A lone tryptophan stands out in the binding site of the DNA helicase TIP49 (TBP-interacting protein) from Caulobacteraceae. It lies on a largely helical surface where nonpolar side chains are bordered by charged ones. Our binder is an 89-residue minibinder with three helices. All structures and binding outcomes here come from computation, not measurement.

Target sequence: MAPALKKAAQTDLIAKREREQARAVNHHKHQAAEARKSLAKWERLVSGLAPDQVAQLLATVERQAERMREAARVVVGWLRGGRAEVDGRYTLTIQERGTGKTVEMVHRNERVAERLNEAGVKIGDLVEVSQAGDAKILERGQQQTQERDPGRGR

Starting binder: SRLAEVLEQFKEELFEAGVALFEEARRGRLTADEAFAAFVAATERKYRPLAPLLSPDDRRVLEAFGLGTMREFRRILREIEEEERRRRR

Predicted complex (target, then binder):
Amino acid sequence: MAPALKKAAQTDLIAKREREQARAVNHHKHQAAEARKSLAKWERLVSGLAPDQVAQLLATVERQAERMREAARVVVGWLRGGRAEVDGRYTLTIQERGTGKTVEMVHRNERVAERLNEAGVKIGDLVEVSQAGDAKILERGQQQTQERDPGRGR
Amino acid sequence: SRLAEVLEQFKEELFEAGVALFEEARRGRLTADEAFAAFVAATERKYRPLAPLLSPDDRRVLEAFGLGTMREFRRILREIEEEERRRRR
């Protein structure tokens, strides 16, 4: 009942973890407080604008929001193919889960094929793909498909 | 105009920052609240060098756009969270 041989080392490790966690928590609290302060400052500035100035900006803000919303969109489905276009774009073909509909995602950077290959994505996998070309494998496809390669659609 | 040029630069810089933060949030590296706080900080950083290029009246336009974009970014983060809850993961 005296196996405290590594107790001092374990205590030091636990204390170190607790200090690291406390620093992380304090950092997040500071960031949140600064964000609230900044947001309140910006709200005061806008409250001073004439109503017609605010109305003129609404369309611009709405267009930016639509643009950001589209960029945040992901497609979830079964990877069916990909091809490089002559103008440097790369097109992924995904069969969307839920609808069964084939969707083409066009990316501006043909390096998306390299990123998919590095992530190990293969045709037939269920994937979540962002407009930026990031992919997450949700489920592997059935495999006997050593010859399939999502980046070989050239 | 000078305002149009500065606003366009601000729009693009905020868009790029927002996209990067959406991806960090989807990857689980930031919570939605952390991503929002980071976007507010990025908006301040991008605004600071642009403000002196504008008259006080034109600066108010840039500020209103920044605030509007921050509010919409927060809404989009909430939509992302709701999507994540609906998915089977």

Each design is made from, and compared with, the best sequence so far, called the parent sequence. Target residues are always labelled as such; all others belong to the binder.

## Design 1: positions 43, 61, 79

The replacements are T to F at position 43, V to Y at position 61 and E to W at position 79. In helix 2, T43 rests on target W42. In helix 3, V61 grazes target L57 and E79 forms a salt bridge with target R69.

Predicted binding is about the same, so the parent sequence stays. Y61 packs against target L49 and L57 and hydrogen-bonds to the latter's backbone, while F43 loses steady contact and W79 gives up the salt bridge. Gains and losses may cancel.

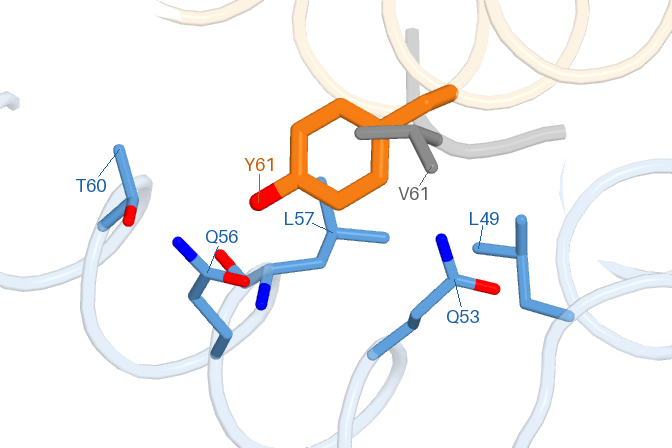
V to Y at position 61, with the old side chain gray, the new one orange, and target residues including L49 and L57 blue. Dashes in these pictures mark polar contacts in a single prediction; a bond that most other predictions lack is treated as absent in the text.

## Design 2: positions 12, 72, 79

Three glutamates change: E to D at position 12, E to S at position 72 and E to K at position 79. E12, in helix 1, pairs with target R67, E72 lies against target A65, and E79 pairs with target R69.

This design is predicted to bind far worse. S72 hydrogen-bonds to target E62, but neither D12 nor K79 holds a contact. Aspartate is probably too short to reach its arginine, and lysine has the wrong charge for its own.

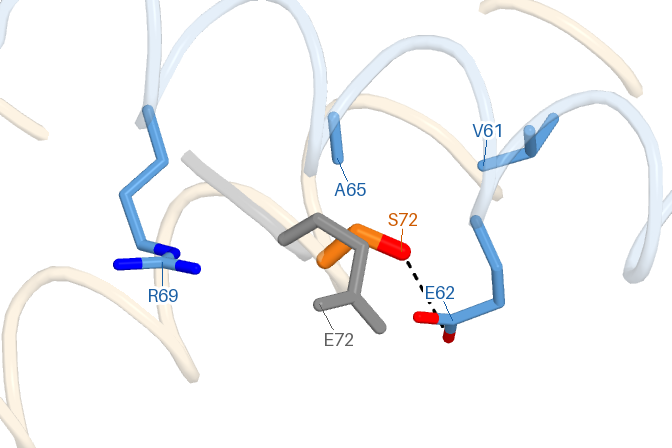
E to S at position 72, with target E62, A65 and R69.

## Design 3: positions 44, 63, 82

Next come E to D at position 44, E to S at position 63 and E to R at position 82. E44 hydrogen-bonds to target S38 and W42, E63 leans on target W42 and L45, and E82 has no stable partner.

The set is computed to be roughly neutral and is not kept. D44 retains the hydrogen bonds, S63 retains the packing and R82 stays free, suggesting that shorter side chains suffice at 44 and 63.

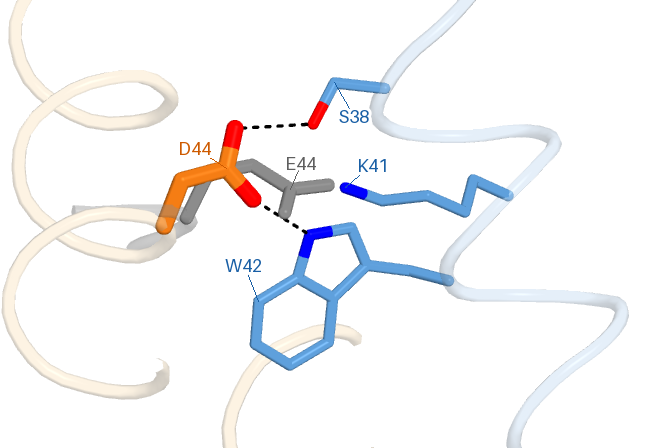
E to D at position 44, with target S38, K41 and W42.

## Design 4: positions 27, 36, 69

Consider R to Y at position 27, F to L at position 36 and T to W at position 69. R27 forms a salt bridge with target D134, F36 meets target L39, and T69 skims target V61, Q64 and M68.

Predicted binding is much weaker. Y27 touches target D134 without a complementary charge, and L36 loses contact. W69 packs against target Q64, A65 and M68, but F39 leaves that methionine, so the bulky ring may disturb neighboring packing.

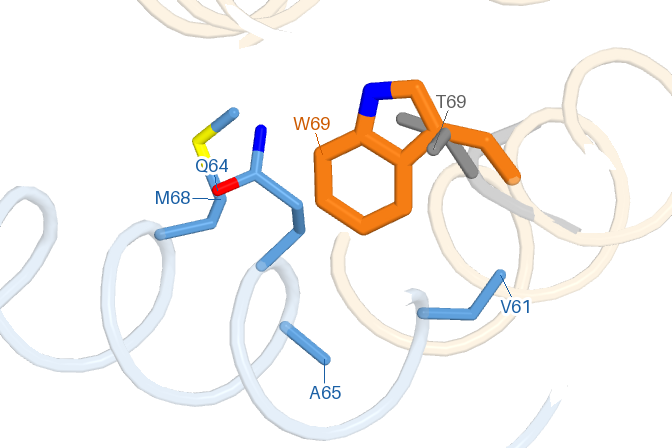
T to W at position 69, with target Q64, A65 and M68.

## Design 5: positions 11, 15, 23

Helix 1 receives K to T at position 11, F to Q at position 15 and E to H at position 23. The K11 backbone hydrogen-bonds to target Q64, F15 covers target R67, M68 and A71, and E23 sits against the like-charged target D134.

The result is a far poorer predicted binder. T11 touches target Q64 and H23 target A72. Q15 hydrogen-bonds to target Q64 but keeps only target M68 of its old partners. A polar amide probably substitutes badly for the ring's broad nonpolar face.

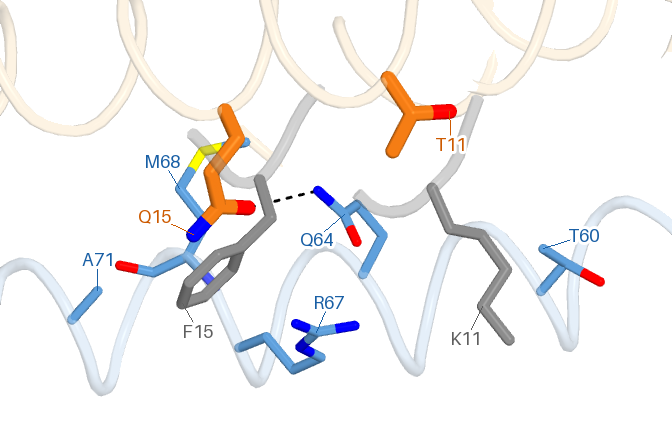
F to Q at position 15 and K to T at position 11, with target Q64, R67, M68 and A71.

## Design 6: positions 40, 65, 79

Here we have V to L at position 40, F to M at position 65 and E to W at position 79. V40 contacts target A35, F65 spans target T60, V61 and Q64, and E79 pairs with target R69.

The combination is computed to be strongly unfavorable. L40 still meets target A35, M65 no longer reaches target Q64, and the salt bridge goes. Since W79 is tolerated in design 1, suspicion falls on the lost ring at 65 or the altered shape at 40.

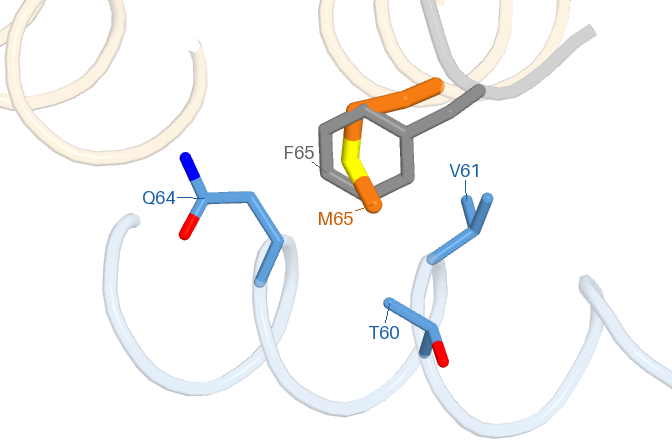
F to M at position 65, with target T60, V61 and Q64.

## Design 7: positions 43, 44, 89

This design carries T to V at position 43, E to F at position 44 and R to H at position 89. T43 touches target W42, E44 hydrogen-bonds to target S38 and W42, and the terminal R89 is free.

Predicted binding hardly changes, and the parent sequence stands. V43 and H89 make no lasting contact, and F44 only brushes target S38. New interactions elsewhere, including a salt bridge from E63 to target K41, may compensate.

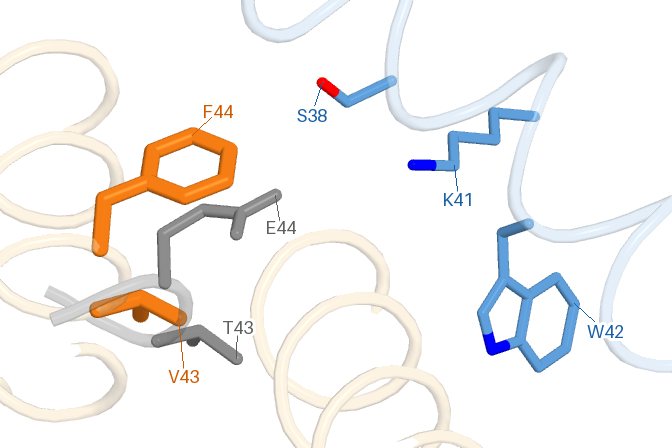
E to F at position 44 and T to V at position 43, with target S38, K41 and W42.

## Design 8: positions 15, 34, 41

Now take F to Y at position 15, E to Q at position 34 and A to L at position 41. F15 lies over target R67, M68 and A71, E34 hydrogen-bonds to target H28, and A41, in helix 2, has no steady partner.

The design is predicted to bind better and becomes the parent sequence. Y15 preserves the ring's contacts, Q34 touches target H28 without the hydrogen bond, and L41 reaches target Q31, E34 and A35. Nearby, E44 gains a salt bridge with target K41. Leucine's added packing is a plausible cause, although no design isolates it.

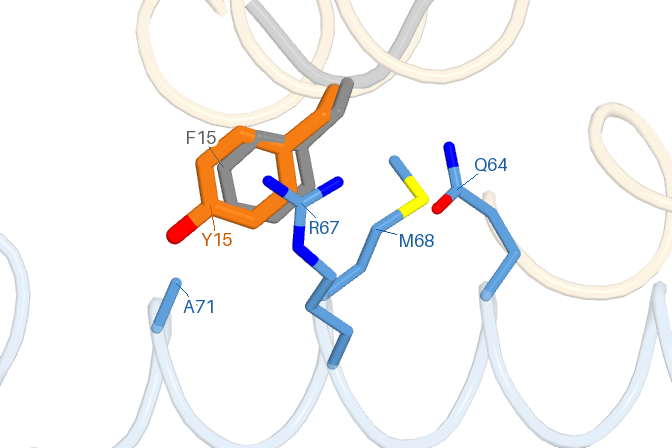
F to Y at position 15, with target R67, M68 and A71.

## Design 9: positions 14, 23, 26

The replacements are L to F at position 14, E to D at position 23 and R to K at position 26. L14 grazes target Q64 and M68, and E23 adjoins target D134. R26 rests on target V74 and makes backbone-mediated hydrogen bonds with target A72 and K136.

By the score, this design is far inferior. F14 remains peripheral and D23 still faces a like charge. K26 holds target A72 but loses target V74 and K136, while Y15 slips off target M68. Lysine may be unable to reproduce the reach of arginine.

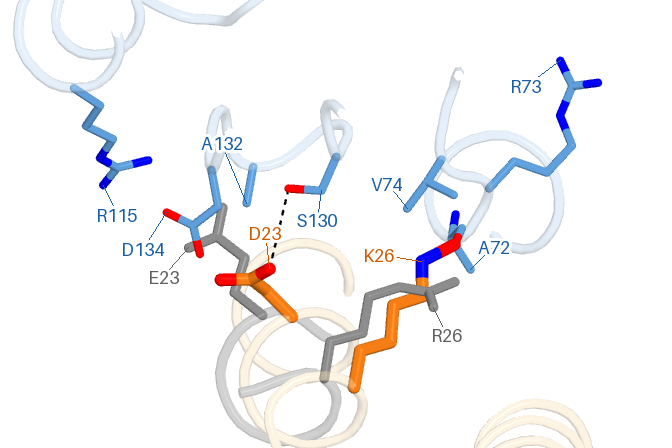
R to K at position 26 and E to D at position 23, with target A72, V74, A132 and D134.

## Design 10: positions 34, 66, 84

We turn to Q to L at position 34, G to L at position 66 and E to R at position 84. Q34 contacts target H28, G66 just reaches target W42, and E84 lies near the like-charged target E128.

Predicted binding is far weaker, and no reliable bound arrangement emerges. Leucine at 66 might crowd the tryptophan, but there are no contacts to test that idea.

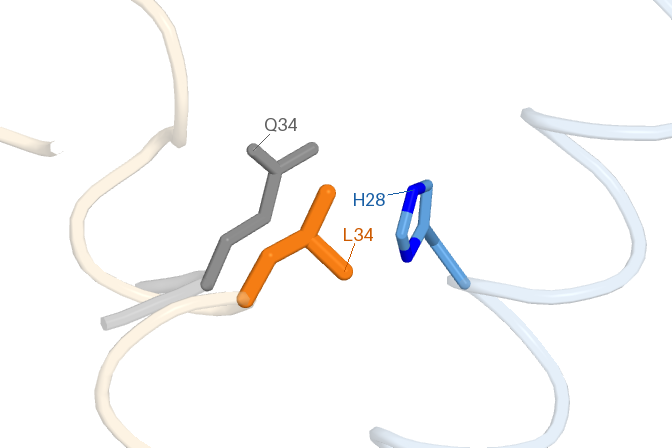
Q to L at position 34, with target H28.

## Design 11: positions 15, 40, 60

This set is Y to L at position 15, V to I at position 40 and R to F at position 60. Y15 covers target R67, M68 and A71, V40 meets target A35 and L39, and R60 touches target L49.

It is an equivalent predicted binder and is not carried forward. L15 keeps target R67 and M68, I40 keeps valine's partners, and F60 adds target Q53. Position 15 apparently accepts a nonpolar side chain without a ring.

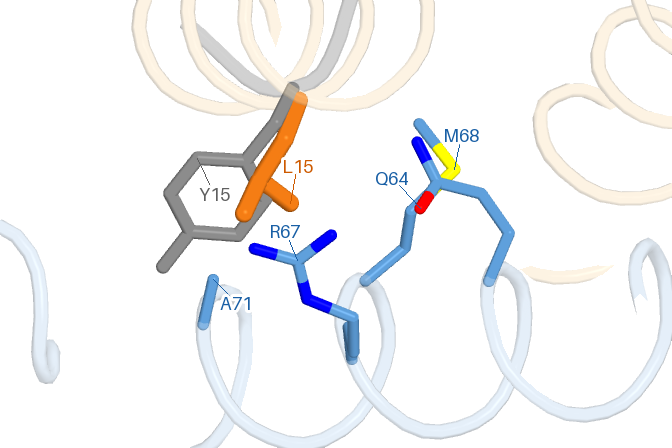
Y to L at position 15, with target R67, M68 and A71.

## Design 12: positions 15, 40, 87

Next are Y to N at position 15, V to M at position 40 and R to L at position 87. Y15 and V40 have the contacts just described, and R87 lies against target V76.

These replacements are computed to be highly unfavorable. The binder cannot be placed with confidence, so contacts offer no explanation, though a polar amide at 15 recalls design 5.

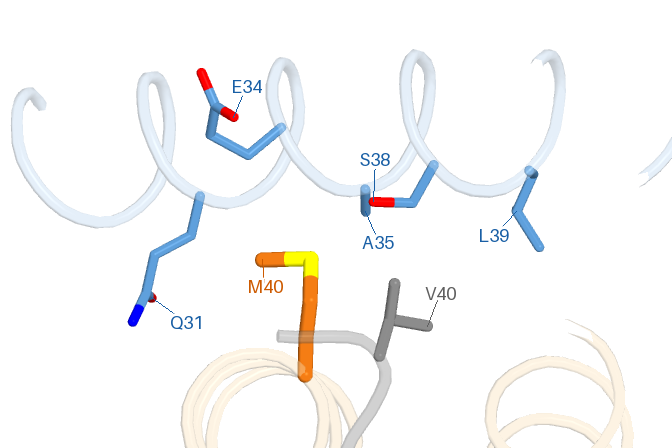
V to M at position 40, with target A35, S38 and L39.

## Design 13: positions 59, 63, 69

Helix 3 receives R to Q at position 59, E to M at position 63 and T to V at position 69. R59 has no stable contact, E63 lies on target W42 and L45, and T69 skims target V61, Q64 and M68.

Predicted binding is stronger, making this the new parent sequence. Q59 stays free, M63 keeps glutamate's partners, and V69 settles against target Q64. Methionine probably suits its nonpolar neighbors better than a charge does, and valine removes a hydroxyl without adding bulk. Their contributions cannot be separated.

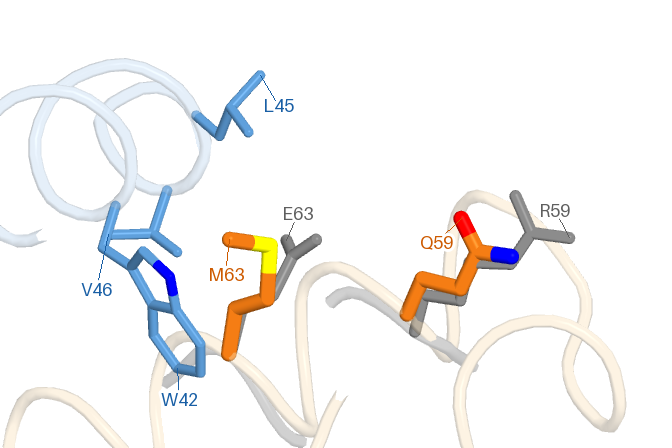
E to M at position 63 and R to Q at position 59, with target W42, L45 and V46.

## Design 14: positions 19, 68, 72

Three methionines enter: V to M at position 19, G to M at position 68 and E to M at position 72. V19 contacts target A132, G68 grazes target V61, and E72 rests on target A65.

The design is predicted to bind worse. Yet M19 meets target A71, the binder's M68 reaches target L57, L58 and V61, and M72 spans target Q64, A65 and M68. This wider packing does not explain the result; immobilizing flexible side chains may carry a cost.

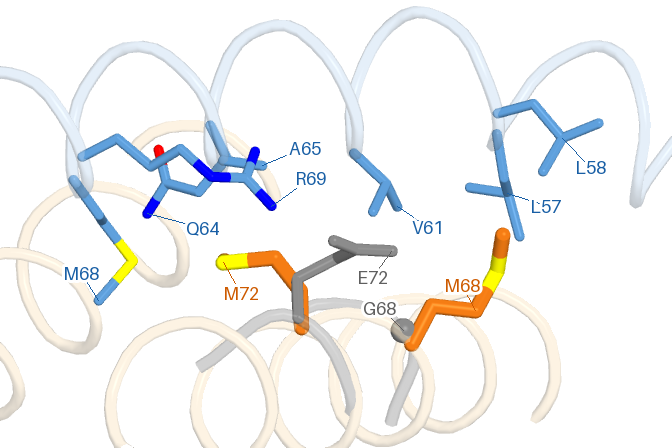
E to M at position 72 and G to M at position 68, with target L57, V61, A65 and M68.

## Design 15: positions 61, 75, 83

Consider V to R at position 61, R to E at position 75 and E to D at position 83. Of these helix 3 residues, only V61 has a steady partner, target L57.

The design is about level by the score, so the parent sequence remains. R61 brushes target Q53 and L57, while E75 and D83 stay unengaged. These positions seem to contribute little.

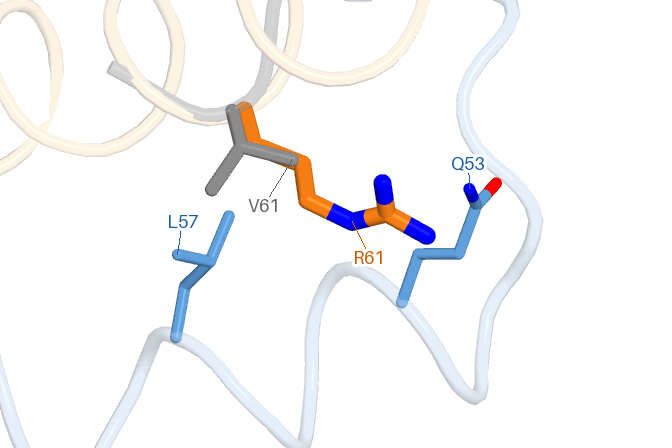
V to R at position 61, with target Q53 and L57.

## Design 16: positions 26, 34, 69

Here the replacements are R to P at position 26, Q to E at position 34 and V to Q at position 69. R26 engages target A72, V74 and K136, Q34 touches target H28, and V69 touches target Q64.

This is a poorer predicted binder. E34 keeps its contact and Q69 adds a hydrogen bond to the backbone of target V61, but P26 merely grazes target K136. Proline is the likeliest cause, since it removes arginine's interactions and tends to distort helices.

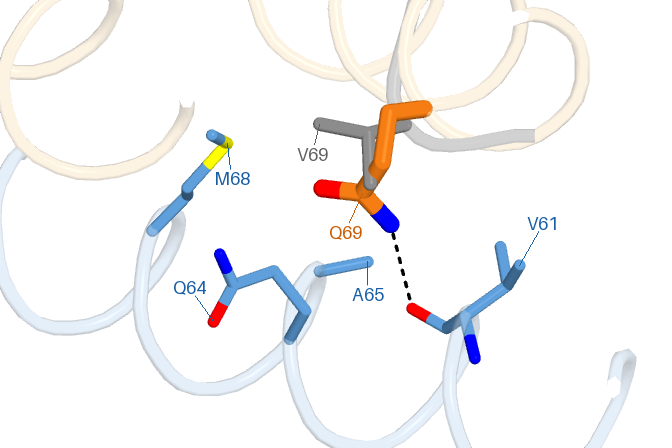
V to Q at position 69, with target V61 and Q64.

## Design 17: positions 10, 14, 60

Now take F to W at position 10, L to A at position 14 and R to M at position 60. All make glancing contacts: F10 with target W42, L14 with target Q64 and M68, and R60 with target L45, V46 and L49.

Predicted binding is weaker. M60 packs against target V46 and L49, but W10 and A14 lose touch, and T43 leaves target W42. Positions 10 and 14 may matter indirectly, by supporting the binder's helices.

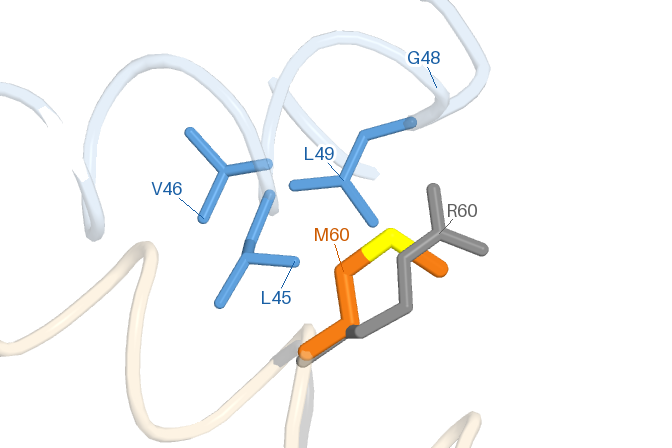
R to M at position 60, with target L45, V46 and L49.

## Design 18: positions 15, 23, 44

This design combines Y to D at position 15, E to K at position 23 and E to Y at position 44. Y15 covers target R67, M68 and A71. E23 pairs with target R115 beside target D134, and E44 engages target S38 and K41.

It is far inferior by the score. K23 moves to target A72 and Y44 to target W42, abandoning their salt bridges. D15 hydrogen-bonds to target Q64 and pairs with target R67, which E12 loses. The new polar contacts probably cannot repay the lost packing and charge pairs.

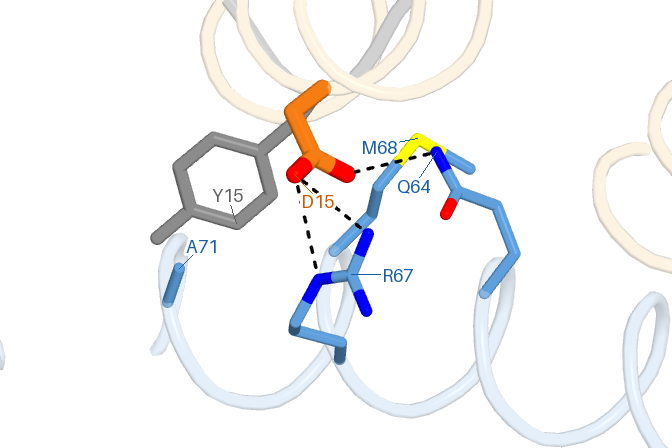
Y to D at position 15, with target Q64, R67 and M68.

## The resulting binder

The best design overall is design 13, which differs from the start by Y15, Q34, L41, Q59, M63 and V69. It is predicted to bind better than the starting sequence, with a confidently modelled interface.

Final sequence: SRLAEVLEQFKEELYEAGVALFEEARRGRLTADQAFAAFVLATERKYRPLAPLLSPDDQRVLMAFGLGVMREFRRILREIEEEERRRRR

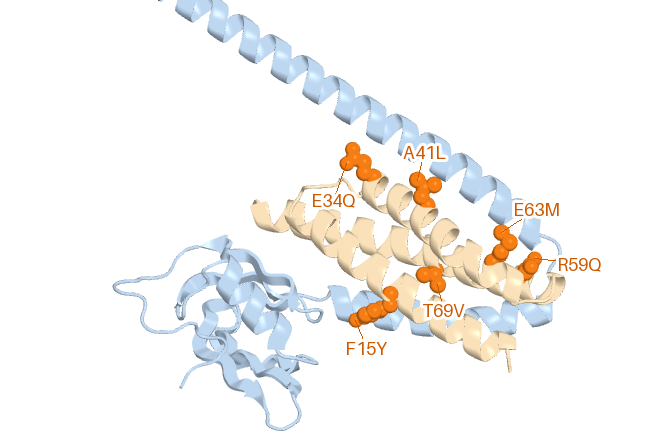
The whole final complex, with the target pale blue, the binder pale orange and side chains that differ from the start as orange spheres.

## What the target wants

The predictions favor nonpolar cover around target M68 and W42. Y15, F22, F39, F73 and I76 surround the methionine, while T43, Y47, M63 and M70 meet the tryptophan. Because replacements come in groups, each positional preference is an inference. The clearest is at 15, where F, Y and L are accepted, whereas Q, N and D appear only in much poorer predicted binders.

Elsewhere, the predictions favor leucine at 41, methionine at 63, phenylalanine at 65, a compact valine at 69 and a beta-branched V or I at 40. Around this packing, they favor keeping R26 against target A72 and V74, along with the salt bridges from E12, E23 and R27 to target R67, R115 and D134, respectively. Positions 43, 44 and 61 look more forgiving.

They argue against small polar or amide side chains at 15, lysine or proline at 26, tryptophan at 69 and large replacements for the glycines at 66 and 68, even where a replacement adds contacts.